# Reshaping an antibody against a nucleotidyl transferase domain protein

Our target was a polymerase nucleotidyl transferase domain-containing protein from Bacteroidota: MANRKEILLKIKKTVSELDPEARIILFGSRARGDHGKESDWDLLRLTSIPATEENKKNLRYRLLDIELETEQAISTLIHHHDHWEKYSLTPLYNVIEEEGIEV

We began with this antibody Fv: VH: QVQLVQSGAEVKKPGASVKVSCKVSGYDDYGDTIHWVRQAPGKGLEWMGGFNYTAAGPIYAQKFQGRVTMTEDTSTDTAYMELSSLRSEDTAVYYCATARLLFRGGIIFDPWGRGTLVTVSS VL: QSALTQPPSASGSPGQSVTISCTGTSSDVGGYNSVSWYQQHPGKAPKLMIYEVSKRASGVPDRFSGSKSGNTASLTVSGLQAEDEADYYCSSYDRSSYIVVFGTGTKVTVL

Predicted structure:
């Protein structure tokens, strides 16, 4: 409970250091509020920098530090913001459009 | 499920400060934050500010910048709004509300506390 | 800041429709689909009715509908009932400044 805001702010700080204009969207059970204590933090990251393998790797290493510190599982889906609409026919796109919470 | 329980009515003199509390009951791990909205007698709703994850901090309406501080105590699940240098024009009902930033739909306030009347008189 | 402009009052007889306007600018109402509508009965806290311009909140009857054209959002209450007599406020959110603005409010009277 008390850790939700702290976890989201740590994630936000980490992403902003690498990509200040990225959008971060919480989705899944933690956005709906029907999660268990062991549920993942499901995040969509819409990048403003190129979504290269190097940039993705840098973010994932930084998020690993948060996972170890907080004992939370963080699952990320990373797309460049210009490419998000390409997924508009997928079920996941609809889930995020309906329940996503911008962080 | 989520309920917001606000502190009781206050009477203050001009120049004083007031700190209104808003306890979140039934809280779970939503991405919600607490925002504050006031309503002077017979007047409309006036947004004062609240925590915004995208800004990574509290955002205050310009009118209150420098006079208002909004904080949260996570150990007690309680949000606070403190307004200083009170004037008679600050007499109002002060509401807390749970805010959610929606991916495409902006921000919504649901639920609301019942309100706290703050009366500023000599 | 500048409130969104609403008519101060609107009225209708039971069973009729009432439409309330909420006028902003191209940089708020016109530029975003972030308009919400709140109902407030006397002495009560506001209640969310409509969000994202046209989506009904849980438990809100489908006789409440929202729309937007240009810089003006509208709330329509069809099949007007006595309990619809209340104050109605629109709101908008500017994602670039993080500022929320409420409308000036409309008192709906059921004749």
């Amino acid at each position: 409970m008390a850790n939700r805001k702290e976890i989201l702010l740590k994630i936000k700080k980490t992403v902003s250091e690498l990509d200040p204009e990225a959008r971060i969207i919480l989705f899944g059970s933690r956005a709906r509020g029907d999660h268990g204590k062991e549920s993942d933090w499901d995040l969509l990251r819409l990048t403003s920098i190129p979504a290269t393998e190097e940039n993705k790797k840098n973010l994932r290493y930084r998020l690993l530090d948060i996972e170890l510190e907080t004992e939370q599982a963080i699952s990320t889906l990373i797309h460049h913001h210009d490419h998000w609409e390409k997924y508009s026919l997928t079920p996941l796109y609809n889930v995020i459009e309906e329940e996503g919470i911008e962080v | 499920q989520v309920q917001l329980v606000q502190s009781g009515a206050e009477v203050k003199k001009p120049g004083a400060s007031v700190k209104v509390s808003c306890k979140v009951s039934g809280y779970d791990d939503y991405g919600d934050t607490i925002h504050w909205v006031r309503q002077a007698p017979g007047k409309g709703l006036e947004w004062m500010g609240g925590f915004n994850y995208t800004a990574a901090g509290p955002i205050y309406a310009q009118k209150f910048q420098g006079r208002v501080t909004m904080t949260e105590d996570t150990s007690t699940d309680t949000a606070y709004m403190e307004l200083s240098s009170l004037r008679s024009e600050d007499t109002a009902v002060y509401y807390c509300a749970t805010a959610r930033l929606l991916f495409r739909g902006g921000i919504i306030f649901d639920p609301w506390g019942r309100g706290t009347l703050v009366t500023v008189s000599s | 800041q500048s409130a969104l402009t609403q008519p101060p009052s609107a009225s209708g007889s039971p069973g009729q429709s009432v439409t309330i306007s909420c006028t902003g600018t191209s940089s708020d109402v016109g530029g975003y689909n972030s308009v919400s509508w709140y109902q407030q009965h006397p002495g009560k806290a506001p209640k969310l009715m409509i969000y994202e311009v046209s989506k009904r909140a849980s438990g809100v009857p489908d006789r409440f509908s929202g729309s937007k054209s240009g810089n003006t959002a509208s709330l329509t209450v069809s099949g007007l009932q006595a309990e619809d007599e209340a104050d109605y406020y629109c709101s908008s959110y500017d994602r670039s400044s993080y500022i929320v603005v409420f409308g000036t409010g409309t008192k709906v009277t059921v004749l």

At one side of the site lay the target's Arg4 and a helix bearing Lys5, Leu8 and Leu9. At the other lay Arg23, Ile25 and the tail from Ile96 to Val103. Heavy-chain loops CDR-H1 and CDR-H2 covered the first patch, and CDR-H3 the second.

I'll mark antibody residues HC or LC, for heavy or light chain, numbered sequentially along each; unmarked residues are the target's. Every structure and outcome here was computed rather than measured. Each trial edited the best design so far, which I'll call the template.

## Around Arg4 and the first helix

Trial 1 was HC Asp29→Gly. The aspartate had rested against Arg4 and hydrogen-bonded to it through its own backbone. The result was a tighter predicted binder, which became the template. Glycine kept that bond, and new backbone bonds joined HC Asp28 to Gly33 and HC Tyr30 to Arg30. Its flexibility probably let the loop settle against the target.

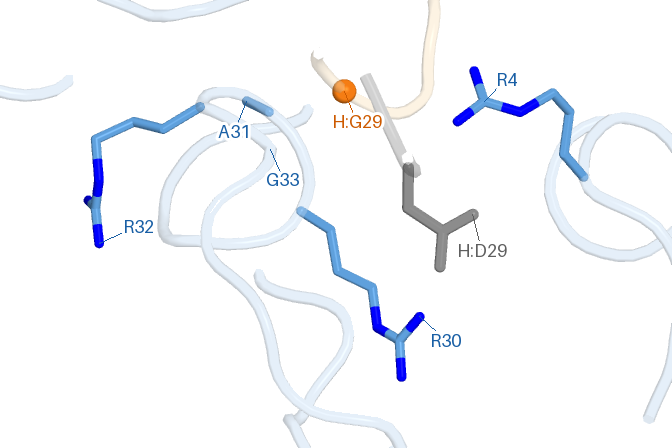
HC Asp29→Gly near Arg4, Arg30 and Gly33, with the old side chain gray, the new one orange and target residues blue. These views use one predicted model apiece and draw its polar contacts as dashes; the discussion ignores those that don't recur across predictions.

Trial 2, HC Phe51→Lys, replaced a CDR-H2 ring that lay against Lys5 and Leu9. In the model, this left the antibody far worse at binding. No reliable pose emerged, but the chemistry suggested why: a hydrophobic contact had given way to a positive charge beside a target lysine.

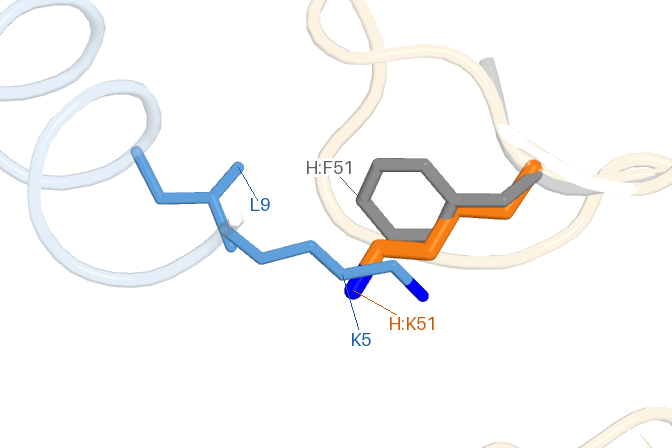
HC Phe51→Lys, overlaid on the earlier pose beside Lys5 and Leu9.

Trial 3 combined HC Gly31→Leu, HC Arg104→Ser and LC Arg95→Asn. The glycine had grazed Leu8, Leu26 and Ile101. HC Arg104 had formed salt bridges with Glu85 and Glu97, and LC Arg95 with Glu102. Binding was expected to fall far below the template's, and the antibody could not be placed with confidence. Crowding or lost charge pairs could each have been responsible.

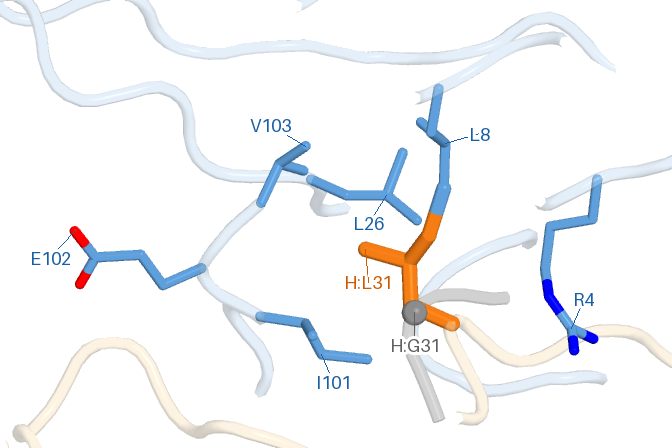
HC Gly31→Leu with Leu8, Leu26 and Ile101.

Trial 4, HC Tyr27→Phe, took the hydroxyl from a ring touching Arg4. The variant was predicted to bind about as tightly as the template, which stayed. The ring still met Arg4, and both it and HC Asp77 reached Met1, while HC Tyr30 lost a hydrogen bond to Arg30 and HC Thr74 left Asn3. Gains and losses may have cancelled.

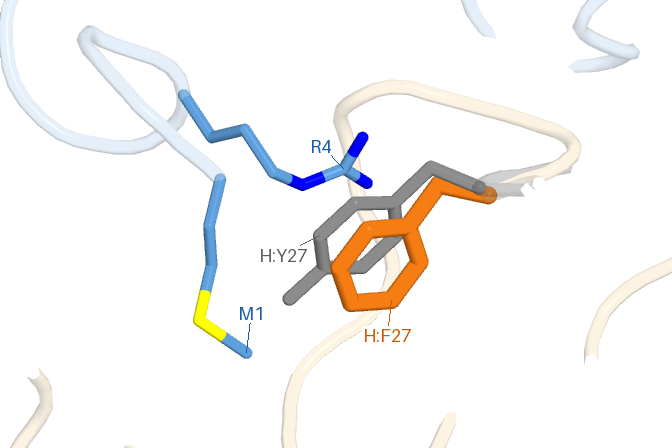
HC Tyr27→Phe beside Met1 and Arg4.

## The target's tail and the surrounding antibody loops

Trial 5 brought together HC Tyr53→Phe, HC Arg100→Gly and LC Arg95→Lys. The tyrosine had nestled among Lys5, Leu8, Leu9 and Val103, HC Arg100 had leaned on Ile101, and LC Arg95 had met Arg23 and Glu102. Modelled binding came out far worse, with no trustworthy pose. Glycine may have loosened CDR-H3, though neither conservative edit could be cleared of blame.

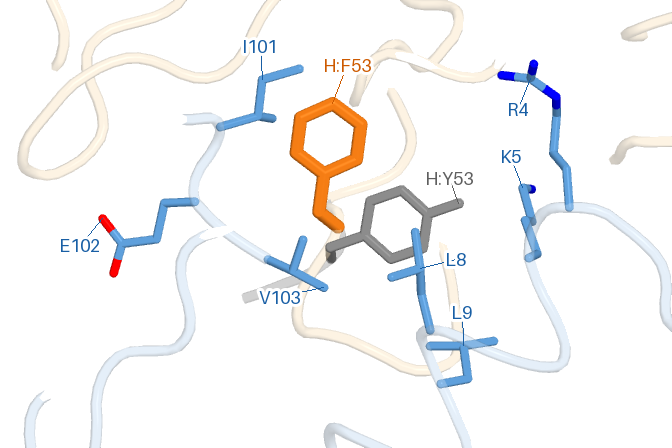
HC Tyr53→Phe, overlaid on the earlier pose among Lys5, Leu8, Leu9 and Val103.

Trial 6 paired HC Asp28→Ser with HC Leu101→Val. The aspartate had bonded backbone to backbone with Gly33, as had the leucine with Glu102. Binding was expected to increase, and both edits entered the template. The serine's backbone now bonded to Arg4, valine preserved the Glu102 contacts, and HC Arg104 settled against Glu97. A neutral serine may have suited the loop, or valine may have favored an extended backbone; the trial could not separate them.

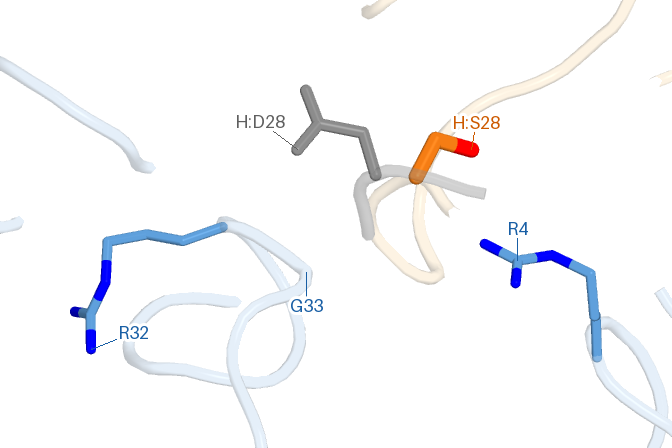
HC Asp28→Ser with Arg4, Arg32 and Gly33.

Trial 7, LC Asp28→Asn, neutralized a CDR-L1 residue with no lasting target contact. Predicted binding was about as tight as before, so the template stood. Asparagine found no partner either, suggesting that this charge mattered little.

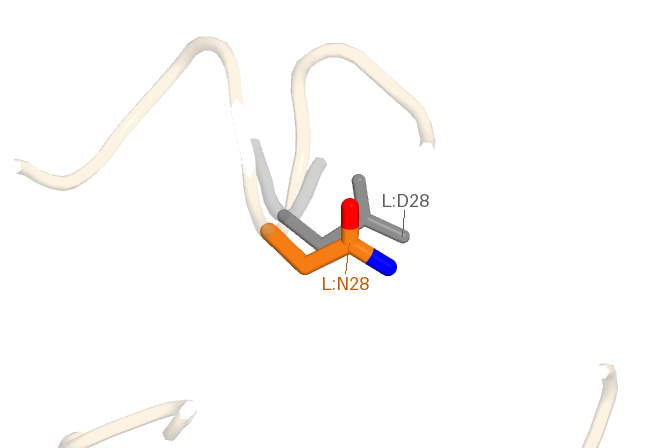
LC Asp28→Asn, with no target residue near enough to show.

Trial 8 coupled the reversal HC Val101→Leu with LC Arg95→Ser. Both old residues had held Glu102, the valine through its backbone and the arginine through its charge. In the model, the pair weakened binding and was dropped. Leucine kept the valine's contacts, but serine made no steady ones. The lost salt bridge was the likelier cause, although the reversal may have contributed.

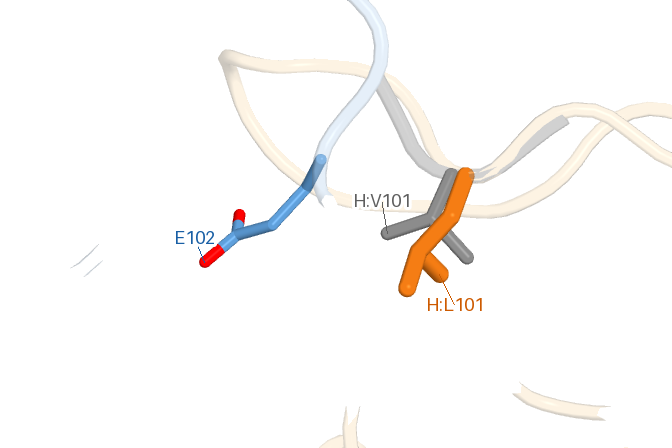
HC Val101→Leu beside Glu102.

Trial 9 made HC Tyr53→Arg, HC Val101→Ile and HC Arg104→Leu. The tyrosine had covered the Leu8 and Leu9 patch, the valine had paired with Glu102, and the arginine had engaged Glu85, Tyr93 and Glu97. Expected binding dropped sharply, and no dependable pose remained. Plausibly the chemistry was mismatched twice, with a charge facing leucines and a leucine facing charges.

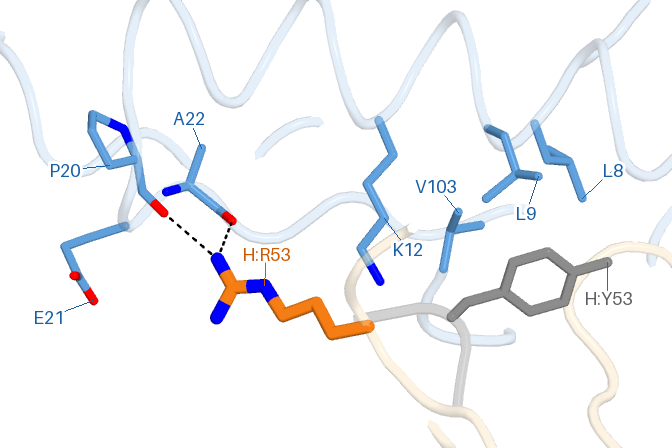
HC Tyr53→Arg with Leu8, Leu9, Lys12 and Val103.

## CDR-H1 and the edges of the interface

Trial 10 was HC Gly31→Trp alone, at the glycine that brushed Leu8, Leu26, Ile101 and Val103. This gave a looser predicted binder than the template. Tryptophan made no lasting contact, and neighboring HC Tyr30 lost both its backbone bond to Arg30 and its contact with His35. Bulk here probably displaced the loop, which would also fit the leucine in trial 3.

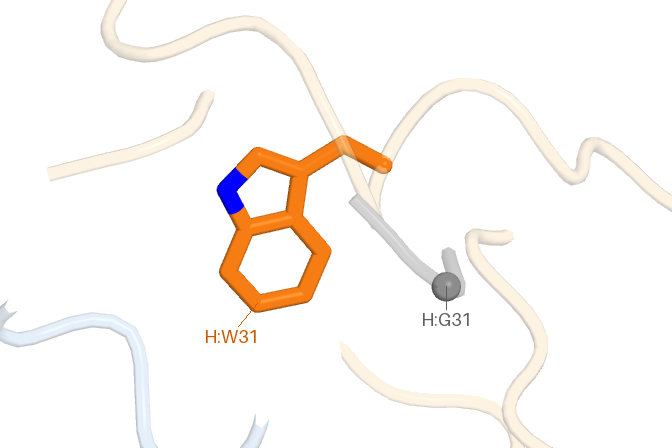
HC Gly31→Trp, with the old binder overlaid on the new pose and no target residue near enough to show.

Trial 11 combined HC Ile107→Thr, LC Tyr32→Arg and LC Ile99→Thr. None of the old residues had consistently touched the target. In the model, the edits improved binding, and all three joined the template. The new residues made no steady contact either, and HC Arg104 lost its hydrogen bond to Tyr93, so the contacts did not explain the gain.

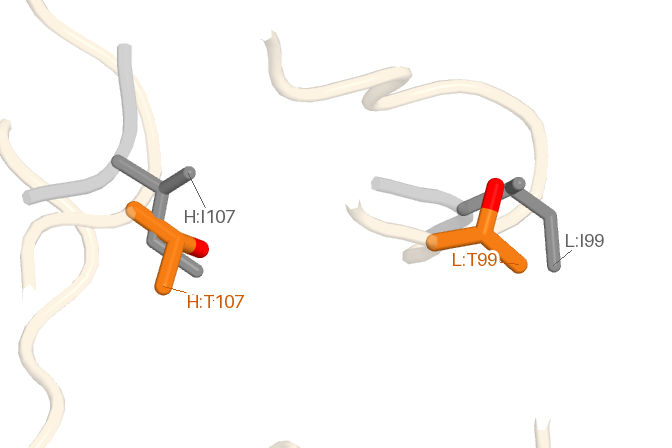
HC Ile107→Thr and LC Ile99→Thr, with no target residue within drawing range.

Trial 12 made HC Tyr30→Leu, HC Asp32→Glu and HC Tyr53→Gln. HC Tyr30 had lain among Arg4, Arg30, His35 and Trp41, the aspartate's backbone had bonded to Arg4, and HC Tyr53 had covered the first helix and Val103. Binding was expected to decrease steeply, and the pose became uncertain. Losing two well-packed rings seemed a likely cause, though no edit was tested alone.

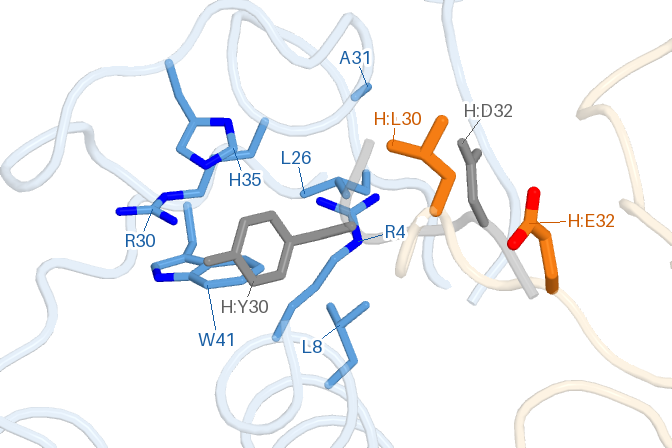
HC Tyr30→Leu and HC Asp32→Glu with Arg4, Arg30, His35 and Trp41.

Trial 13, HC Gly29→Tyr, revisited the glycine whose backbone bonded to Arg4. The resulting antibody was predicted to bind far more loosely than the template. Tyrosine lay against the target's Arg32 and Gly33, but its Arg4 bond was gone, as was the bond from HC Thr54 to the Val103 backbone. Since glycine had outdone both aspartate and tyrosine, this position seemed to favor smallness or flexibility.

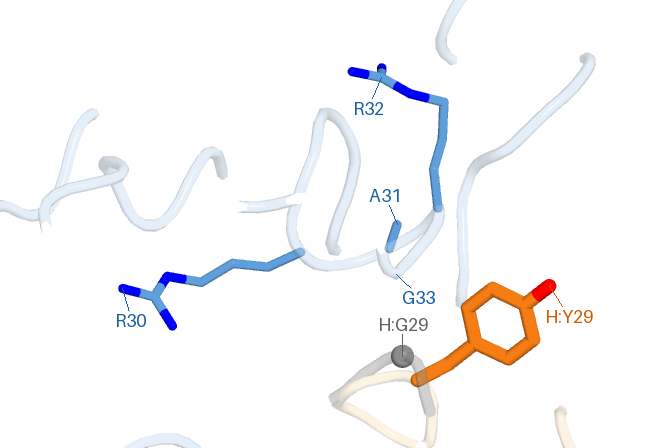
HC Gly29→Tyr beside the target's Arg30, Ala31, Arg32 and Gly33.

## CDR-H2 and the base of CDR-H3

Trial 14 paired HC Phe51→Tyr with HC Arg100→Gln. The ring had touched Lys5 and Leu9, and the arginine Ile101. In the model, the antibody bound less well, and the template stayed. Glutamine still met Ile101, but tyrosine lost Leu9. Elsewhere, contacts formed with Met1 and Tyr93, while HC Thr54 released Val103 and LC Arg95 stopped resting on Arg23. As in trial 2, added polarity may have suited the Leu9 patch poorly, though the glutamine could also have mattered.

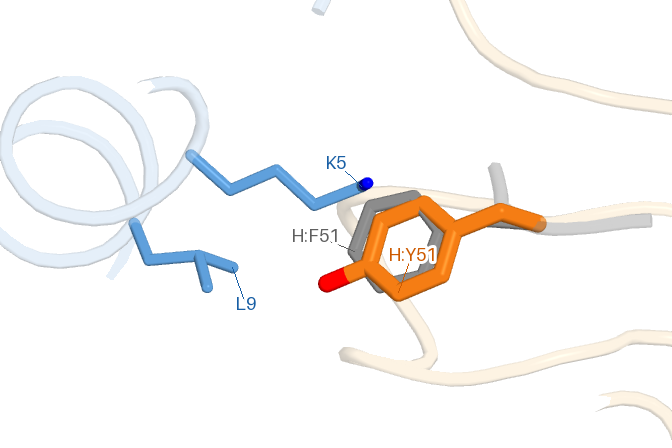
HC Phe51→Tyr beside Lys5 and Leu9.

Trial 15 made HC Pro58→Ile and HC Phe109→Leu, at positions without persistent target contacts. Binding was expected to stay about level, and the template was kept. Neither new residue engaged the target. HC Thr54 again lost its Val103 bond and LC Arg95 its packing against Arg23, suggesting that those contacts were not decisive.

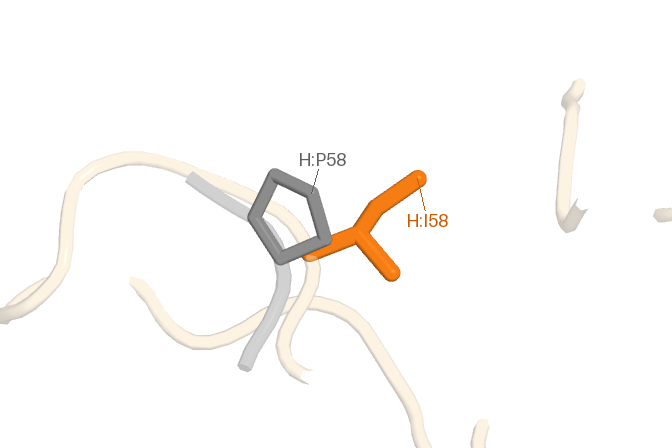
HC Pro58→Ile, with no target residue near enough to show.

## The whole interface

The best design was the template from trial 11: VH: QVQLVQSGAEVKKPGASVKVSCKVSGYSGYGDTIHWVRQAPGKGLEWMGGFNYTAAGPIYAQKFQGRVTMTEDTSTDTAYMELSSLRSEDTAVYYCATARVLFRGGTIFDPWGRGTLVTVSS VL: QSALTQPPSASGSPGQSVTISCTGTSSDVGGRNSVSWYQQHPGKAPKLMIYEVSKRASGVPDRFSGSKSGNTASLTVSGLQAEDEADYYCSSYDRSSYTVVFGTGTKVTVL

It carried HC Asp28→Ser, HC Asp29→Gly, HC Leu101→Val, HC Ile107→Thr, LC Tyr32→Arg and LC Ile99→Thr. Its predicted binding was far better than the starting antibody's, with moderate confidence in the modelled interface.

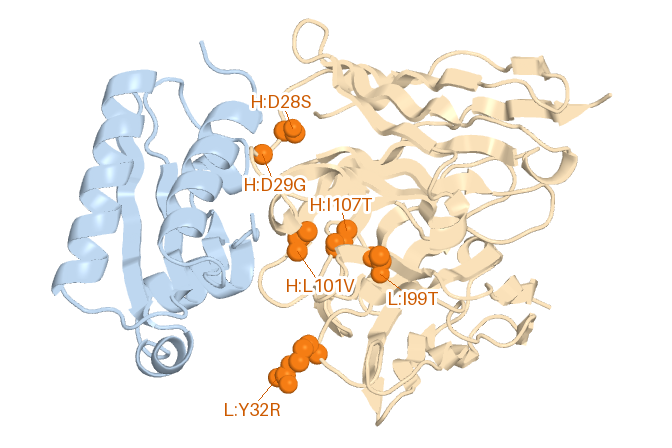
The final complex, with the target pale blue, the antibody pale orange and side chains that differ from the start as orange spheres.

So what did this target want? Around Arg4, the predictions favored a CDR-H1 that bonded largely through its backbone, with tiny residues at HC Gly29 and HC Gly31 flanking the ring of HC Tyr30. Over the first helix they favored aromatics, HC Phe51 and HC Tyr53, with HC Glu72 pairing with Lys5.

Along the tail, HC Val101 and HC Phe103 supplied backbone bonds, and the latter nestled among Ile25, Leu46, Trp84 and Ile96, although no trial tested it. Positive side chains met the acids: HC Arg104 at Glu97, LC Lys55 at Glu98 and LC Arg95 at Glu102.

The predictions argued most directly against bulk at the two CDR-H1 glycines and a positive charge in place of HC Phe51. On the weaker evidence of combined edits, they also favored keeping HC Tyr30, HC Tyr53 and the arginines facing the tail.